# Interface variants of a minibinder against a DUF695 domain-containing protein

The target is a DUF695 domain-containing protein from Sphingomonadales.

Target sequence: MGLHGPSLSRYRSGMPSSADRALYSNLVIIRWQYADANAGALPDDDTLERMTEFEDAVLEAADHEKYWGSGVAVLTENGVREWRFYTPDTSEFMDNFNRVLADKDAYPIDFQVFDDPEWIALAELQSAQSDGDGDDEDI

Starting binder sequence: SKEVDLGLPNPARYRIVMYEQGGGIVLELYDKETDITFIVVASTNNPREAMEQARRRFLKLVVR

Predicted complex (target, then binder):
């Protein structure tokens, strides 16, 4: 069970208006498998350097330009790092994504796209922490 | 949950809490300036060790 190894997550804590969510209705998940499942390790320094290069190129452009994508989360656990974006148009997302990375070597990433006009996937990340806060037991 | 101080730069900018979830210790950092939440799930049930793991990771993520 790799669910109890170390993990890192970051995500936006707020939620845009329902109109903005309906506009950015497509969830794009980009995954980079850096180790076998259940290895229980975070990425090594060399892998992390390559991931940082990827992140700096893609997230900075998406956040600055906004019209083709909005990065909302980065999740690292169980041998995989995943970046989550919402976009109004997946073809436009892919065109700009490829533009931003055109001068770089290929990264070992896969894509998955979902229709999520209410941003339920982000809400679930935010709600999971609310469930943890509901347990008031001090350590 | 318990609010903790990890000795990060600009401590007023962050709210950091520690709690237990699923048999592990979780440290959660909220960055008031960016409205982003960072989560570290530690691999130890020793609170002091978990805080040290989280401090190292938060330093790499927030001090850029």
């Amino acid at each position: 069970m790799g669910l109890h190894g170390p993990s890192l997550s970051r995500y936006r804590s707020g939620m845009p208006s329902s109109a903005d969510r309906a506009l950015y209705s497509n969830l794009v998940i980009i995954r980079w498998q850096y180790a076998d499942a259940n290895a229980g390790a975070l990425p090594d320094d060399d892998t992390l350097e390559r991931m940082t290069e990827f992140e700096d190129a893609v997230l900075e452009a998406a956040d600055h330009e906004k019209y083709w994508g909005s990065g909302v989360a980065v999740l690292t656990e169980n041998g995989v790092r995943e970046w989550r974006f919402y976009t109004p148009d997946t073809s436009e997302f892919m065109d700009n994504f490829n533009r931003v990375l055109a001068d770089k070597d290929a990264y070992p990433i896969d894509f998955q796209v979902f229709d999520d006009p209410e941003w339920i996937a982000l809400a679930e990340l935010q709600s999971a922490q609310s469930d943890g806060d509901g347990d008031d037991e001090d350590i | 949950s318990k609010e903790v101080d990890l000795g990060l730069p600009n401590p007023a900018r962050y709210r950091i809490v520690m709690y237990e979830q699923g048999g592990g210790i979780v440290l959660e950092l909220y960055d008031k300036e960016t409205d982003i939440t960072f989560i570290v799930v530690a691999s130890t049930n020793n609170p002091r060790e978990a805080m040290e793991q989280a401090r190292r990771r938060f330093l790499k993520l927030v001090v850029r």

All structures and binding changes described here are computational predictions, not measurements.

## The binder's sheet and the start of its helix

Mutating binder glutamate 20 to valine leaves predicted binding about the same. The glutamate, in the first strand, has no stable target partner, whereas Val20 and binder Met18 both rest against target Ile139. Packing on this terminal, possibly mobile residue seems to be worth little, and the starting design is retained.

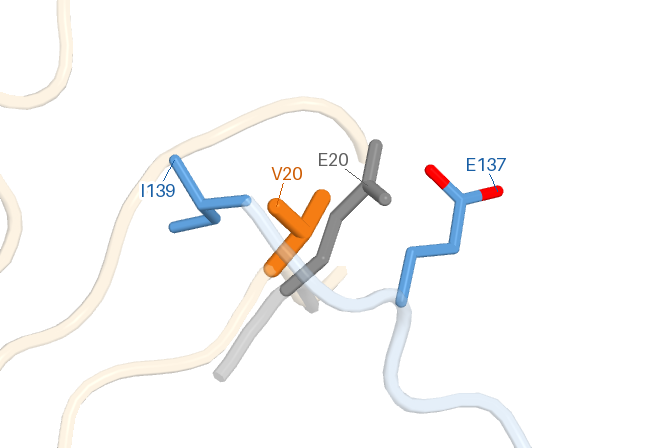
Glutamate 20 to valine, with the old side chain in gray, the new one in orange, and target Glu137 and Ile139 in blue. Dashes in these pictures mark polar contacts in a single prediction; some don't hold up in repeat predictions, and the text doesn't count them.

The calculation is indifferent to proline 47 to arginine in the binder's helix. Neither residue keeps in contact with the target, and the mutation is set aside.

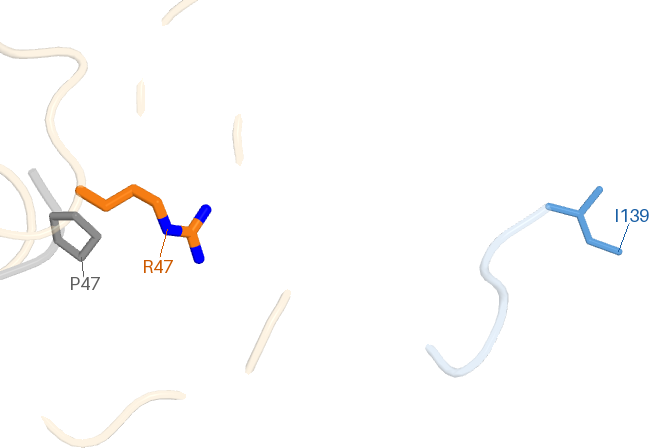
Proline 47 to arginine, shown with target Ile139.

Valine 41 to isoleucine, in the binder's third strand, is disfavored. Val41 forms a main-chain hydrogen bond with target Ser7, but the variant cannot be placed on the target with confidence. The extra methylene may crowd the paired strands, although no reliable structure is available to confirm this. Valine stays.

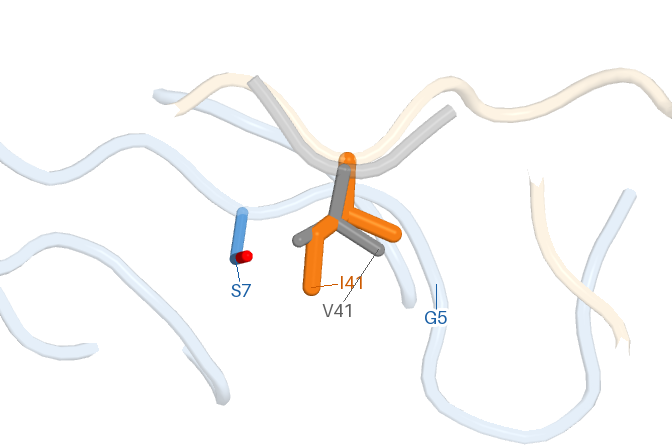
Valine 41 to isoleucine, shown with target Gly5 and Ser7.

Phenylalanine 38 to tyrosine, in the same strand, is favored and gives the best design so far. Both rings lie against target Arg10. Tyrosine keeps the aromatic face and adds a hydroxyl that may suit the polar surroundings of an arginine, but no new contact accounts for the gain.

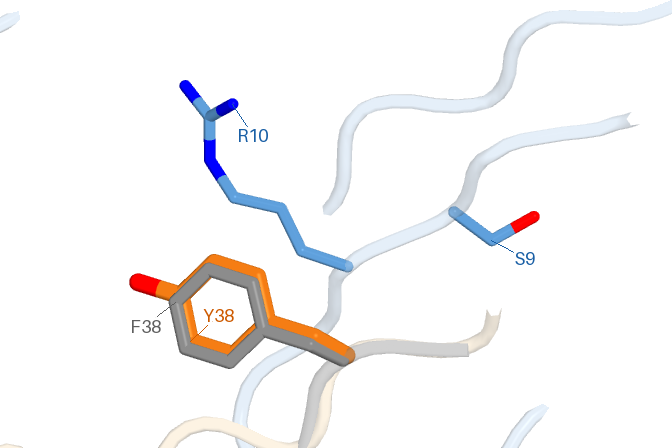
Phenylalanine 38 to tyrosine, shown with target Ser9 and Arg10.

The calculation favors glycine 24 to arginine in the binder's second strand, and this mutation is carried forward with Tyr38. Where the glycine has no lasting contact, Arg24 lies against target His4 and hydrogen-bonds to the backbone of target Gly5. Elsewhere, binder Gln21 gains a hydrogen bond to the backbone of target Ala128, while binder Val40 and Ser43 pack against target Leu8 and Gly5, respectively. The long, hydrogen-donating side chain plausibly helps to secure the target's N-terminal loop.

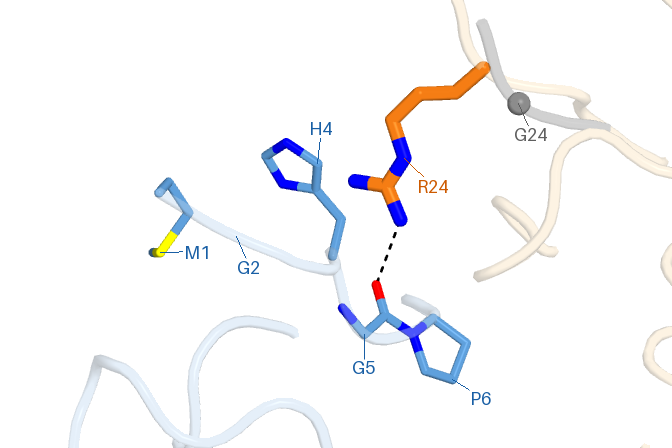
Glycine 24 to arginine, shown with target Met1, Gly2, His4, Gly5 and Pro6.

Changing binder glutamine 21 to glutamate is disfavored, so glutamine remains. Its hydrogen bond to the backbone of target Ala128 gives way to a glancing contact. A likely reason is that an amide can donate a hydrogen bond to a backbone carbonyl, whereas a charged carboxylate of similar size cannot.

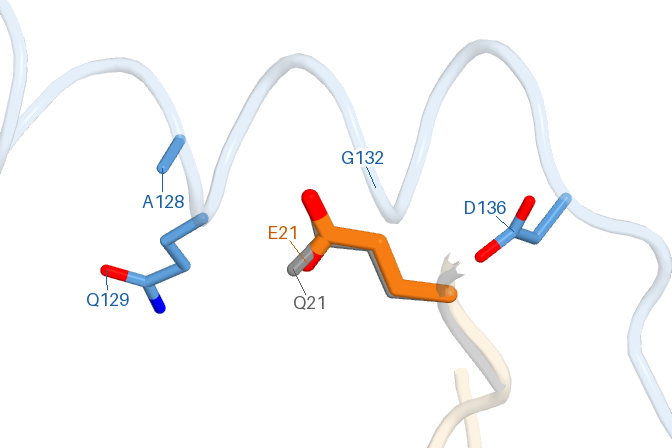
Glutamine 21 to glutamate, shown with target Ala128, Gln129, Gly132 and Asp136.

Isoleucine 36 to alanine, in the binder's third strand, is strongly disfavored and is dropped. Ile36 only grazes target Arg10, Tyr11 and Ser13, yet the alanine variant has no reliably predicted binding arrangement. Such light contacts do not explain so large an effect. The bulkier side chain may instead support the binder's own fold and hold the strand in position.

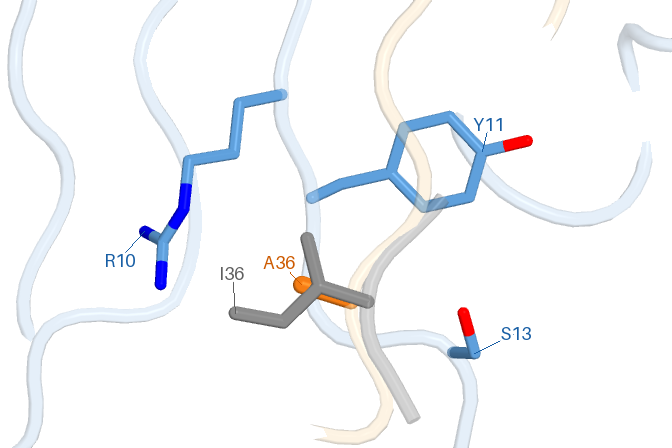
Isoleucine 36 to alanine, shown with target Arg10, Tyr11 and Ser13.

## The ends of the binder chain

At the binder's N terminus, the calculation disfavors serine 1 to methionine. Ser1 sits against target Asp133, while the methionine only brushes target Gly132, Asp133 and Gly134. The salt bridge between binder Arg64 and target Asp56 also disappears. A small polar residue may suit this acidic loop better than a hydrophobic one, and serine is kept.

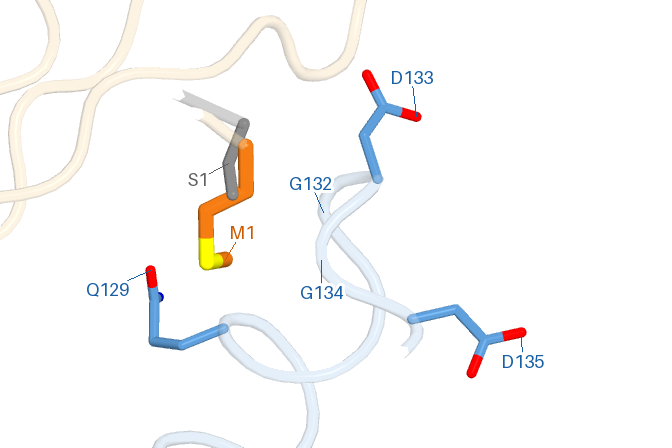
Serine 1 to methionine, shown with target Gln129, Gly132, Asp133, Gly134 and Asp135.

Leucine 61 to glutamate, near the C-terminal end of the binder's helix, is strongly favored, and the variant becomes the best design so far. Leu61 makes no persistent target contact. Glu61 forms a salt bridge with target Arg81 and packs against target Leu8 and Leu48, a pattern suited to a carboxylate on a short nonpolar stem.

Along the helix, binder Arg57 gains a hydrogen bond to the backbone of target Pro43, and binder Lys60 forms a salt bridge with target Asp45. In the sheet, binder Ile36 settles against target Arg10, while binder Tyr30, Ile39 and Val40 lose their packing with target Ser13, Ser9 and Leu8, respectively. Anchoring the helix appears to outweigh those losses.

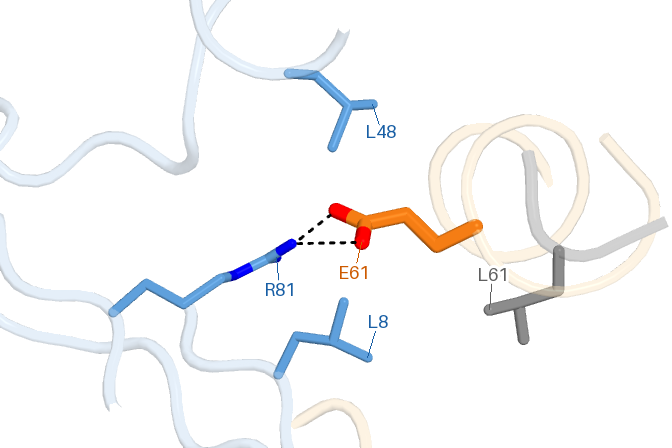
Leucine 61 to glutamate, with the previous binder superimposed on the new pose, shown with target Leu8, Leu48 and Arg81.

## The strands and an outlying loop

Binder glutamate 20 to asparagine makes no appreciable difference to the calculation and is not adopted. Glu20 lies near the like-charged target Glu137, whereas the neutral Asn20 makes only marginal contact with target Glu137 and Ile139. As with valine at this position, removing the charge brings no benefit, which suggests that any repulsion from the target's tail is weak.

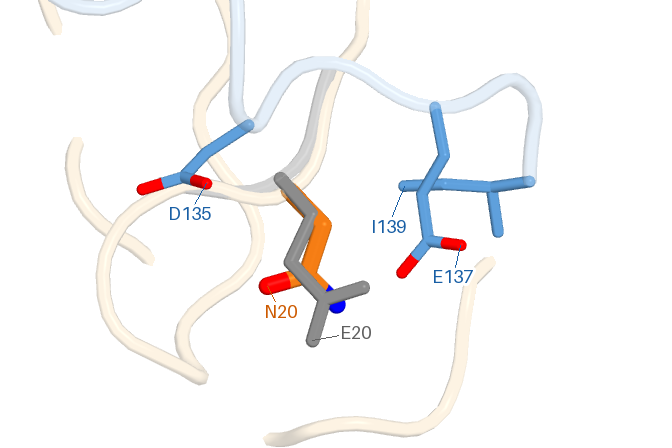
Glutamate 20 to asparagine, shown with target Asp135, Glu137 and Ile139.

Threonine 37 to phenylalanine, in the binder's third strand, is neither favored nor disfavored. Both residues pair with the backbone of target Tyr11 and pack against it, but the ring replaces threonine's hydrogen bonding to target Ser13 with packing. Binder Asp35 also loses its hydrogen bond to the backbone of target Gly14. At the target's tail, binder Ser1 gains a hydrogen bond to Asp138, and binder Glu20 pairs with the backbone of Glu137 and rests on Ile139. These gains and losses may cancel, and threonine stays.

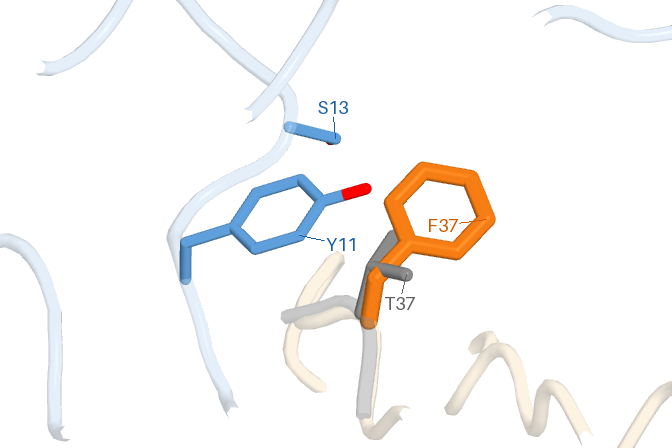
Threonine 37 to phenylalanine, shown with target Tyr11 and Ser13.

Predicted binding is essentially unchanged by alanine 12 to aspartate in a binder loop. Neither side chain engages the target, so the added charge has no evident partner. Alanine is retained.

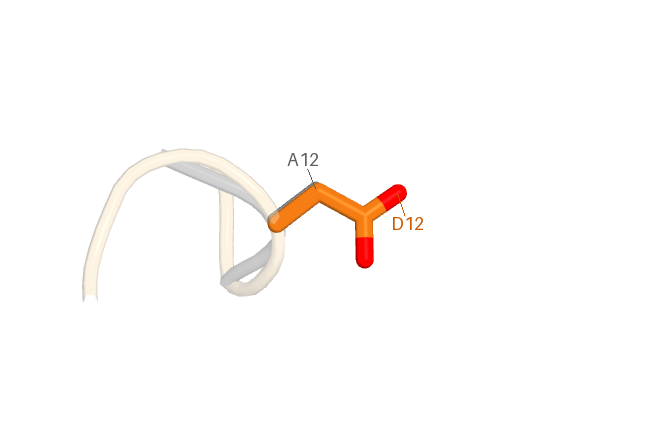
Alanine 12 to aspartate, with no target residue near enough to be drawn.

## The helix face and the paired strand

The variant carrying binder lysine 60 to valine ranks level with the best design so far and is not carried forward. Valine gives up the salt bridge to target Asp45 but preserves the packing against target Leu48. This particular charge pair therefore seems dispensable.

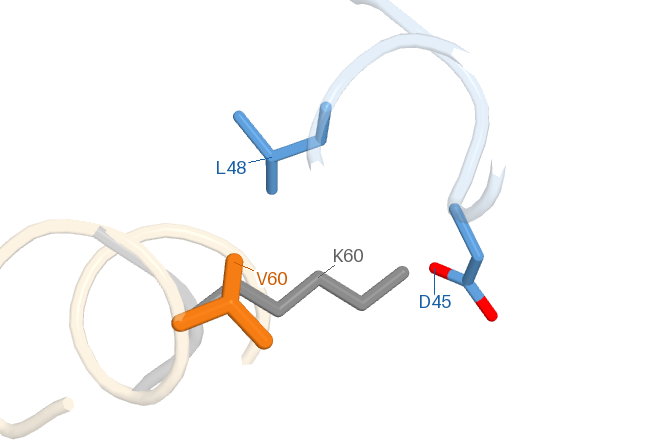
Lysine 60 to valine, shown with target Asp45 and Leu48.

Glutamine 53 to phenylalanine, earlier in the binder's helix, is neutral in the calculation. Gln53 contacts target Pro6, and the ring reaches target Leu42 as well. Binder Ser1 and Glu20 pick up contacts with target Asp138 and Ile139, respectively. However, binder Ser43 loses its packing with target Pro6, and binder Arg57 loses both its packing with target Leu8 and its hydrogen bond to target Pro43. The ring appears to trade some contacts for others, and glutamine is kept.

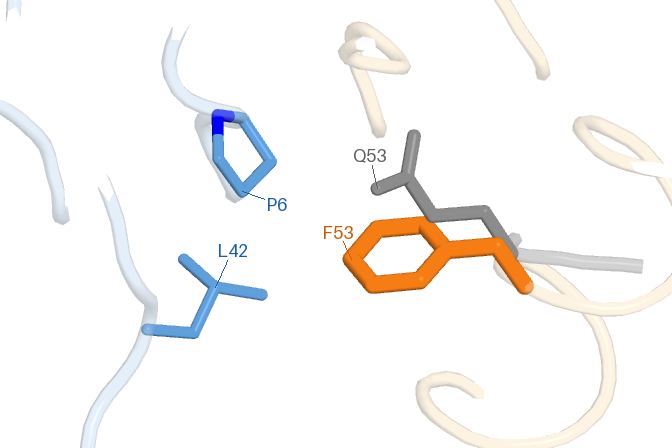
Glutamine 53 to phenylalanine, shown with target Pro6 and Leu42.

The calculation strongly disfavors binder glutamate 61 to isoleucine. The salt bridge to target Arg81 and the packing with target Leu8 and Leu48 vanish, and the binder shifts on the target. Its helix also loses the Gln53 contact with target Pro6, the Arg57 hydrogen bond to target Pro43 and the Lys60 salt bridge to target Asp45. Added packing of binder Tyr30 against target Ser13, and of binder Ile39 against target Ser9 and Tyr11, does not compensate. Since neither leucine nor isoleucine engages the target from this position, the negative charge is probably what seats the helix. Glu61 remains.

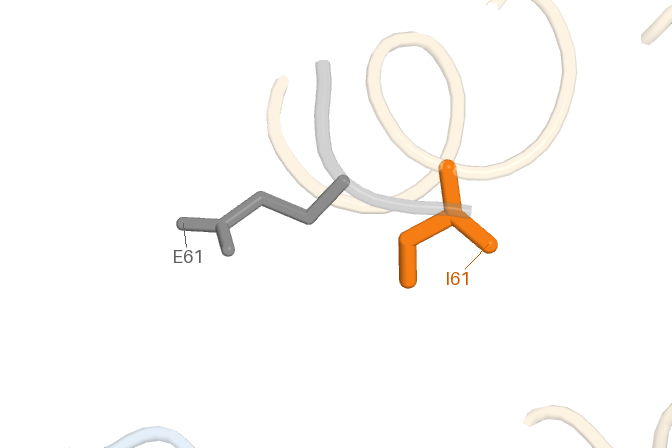
Glutamate 61 to isoleucine, with the previous binder superimposed on the new pose and no target residue near enough to be drawn.

Shortening binder isoleucine 39 to valine has little effect on predicted binding, and isoleucine is retained. Both residues make a main-chain hydrogen bond with target Ser9 and pack against target Gln129, so either β-branched side chain seems adequate.

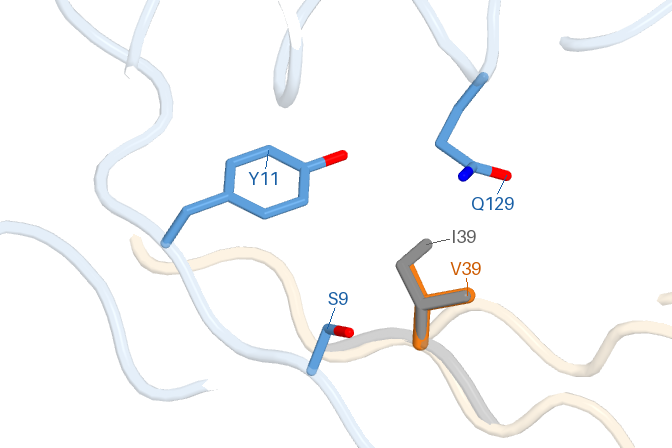
Isoleucine 39 to valine, shown with target Ser9, Tyr11 and Gln129.

## The interface as a whole

The best design overall combines glycine 24 to arginine, phenylalanine 38 to tyrosine and leucine 61 to glutamate. The calculation strongly favors it over the starting design and predicts its interface with confidence.

Final binder sequence: SKEVDLGLPNPARYRIVMYEQGGRIVLELYDKETDITYIVVASTNNPREAMEQARRRFLKEVVR

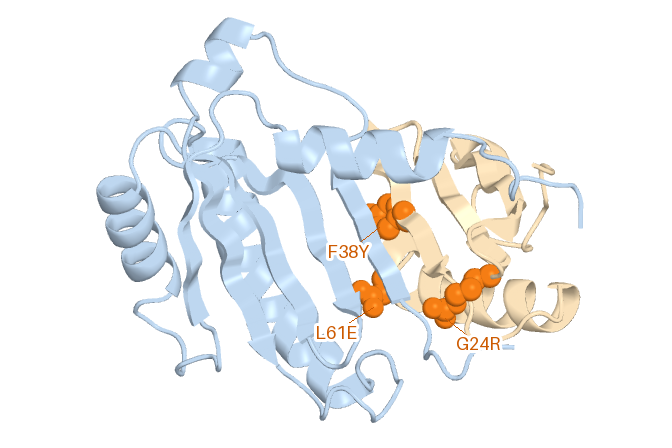
The final complex, with the target in pale blue, the binder in pale orange and the side chains that differ from the start as orange spheres.

The predictions favor a binder whose residues 35 to 41 pair, backbone to backbone, with target Ser7 to Ser13. Along this binder strand they prefer isoleucine's bulk at 36, tyrosine at 38 against target Arg10, and a compact valine at 41. On the binder's helix, the clearest preference is for glutamate at 61 opposite target Arg81, with binder Arg57 packing against target Leu8 and Leu42 and binder Arg64 pairing with target Glu55 and Asp56. Hydrogen-bond donors that reach the target's backbone are also favored, namely arginine at 24 and glutamine at 21.

Binder positions 12, 20, 37, 39, 47, 53 and 60 tolerate the mutations tried, and extra contact with the target's tail brings no evident predicted gain. The predictions argue against alanine at 36, isoleucine at 41, a carboxylate at 21, methionine at 1 and a purely hydrophobic side chain at 61.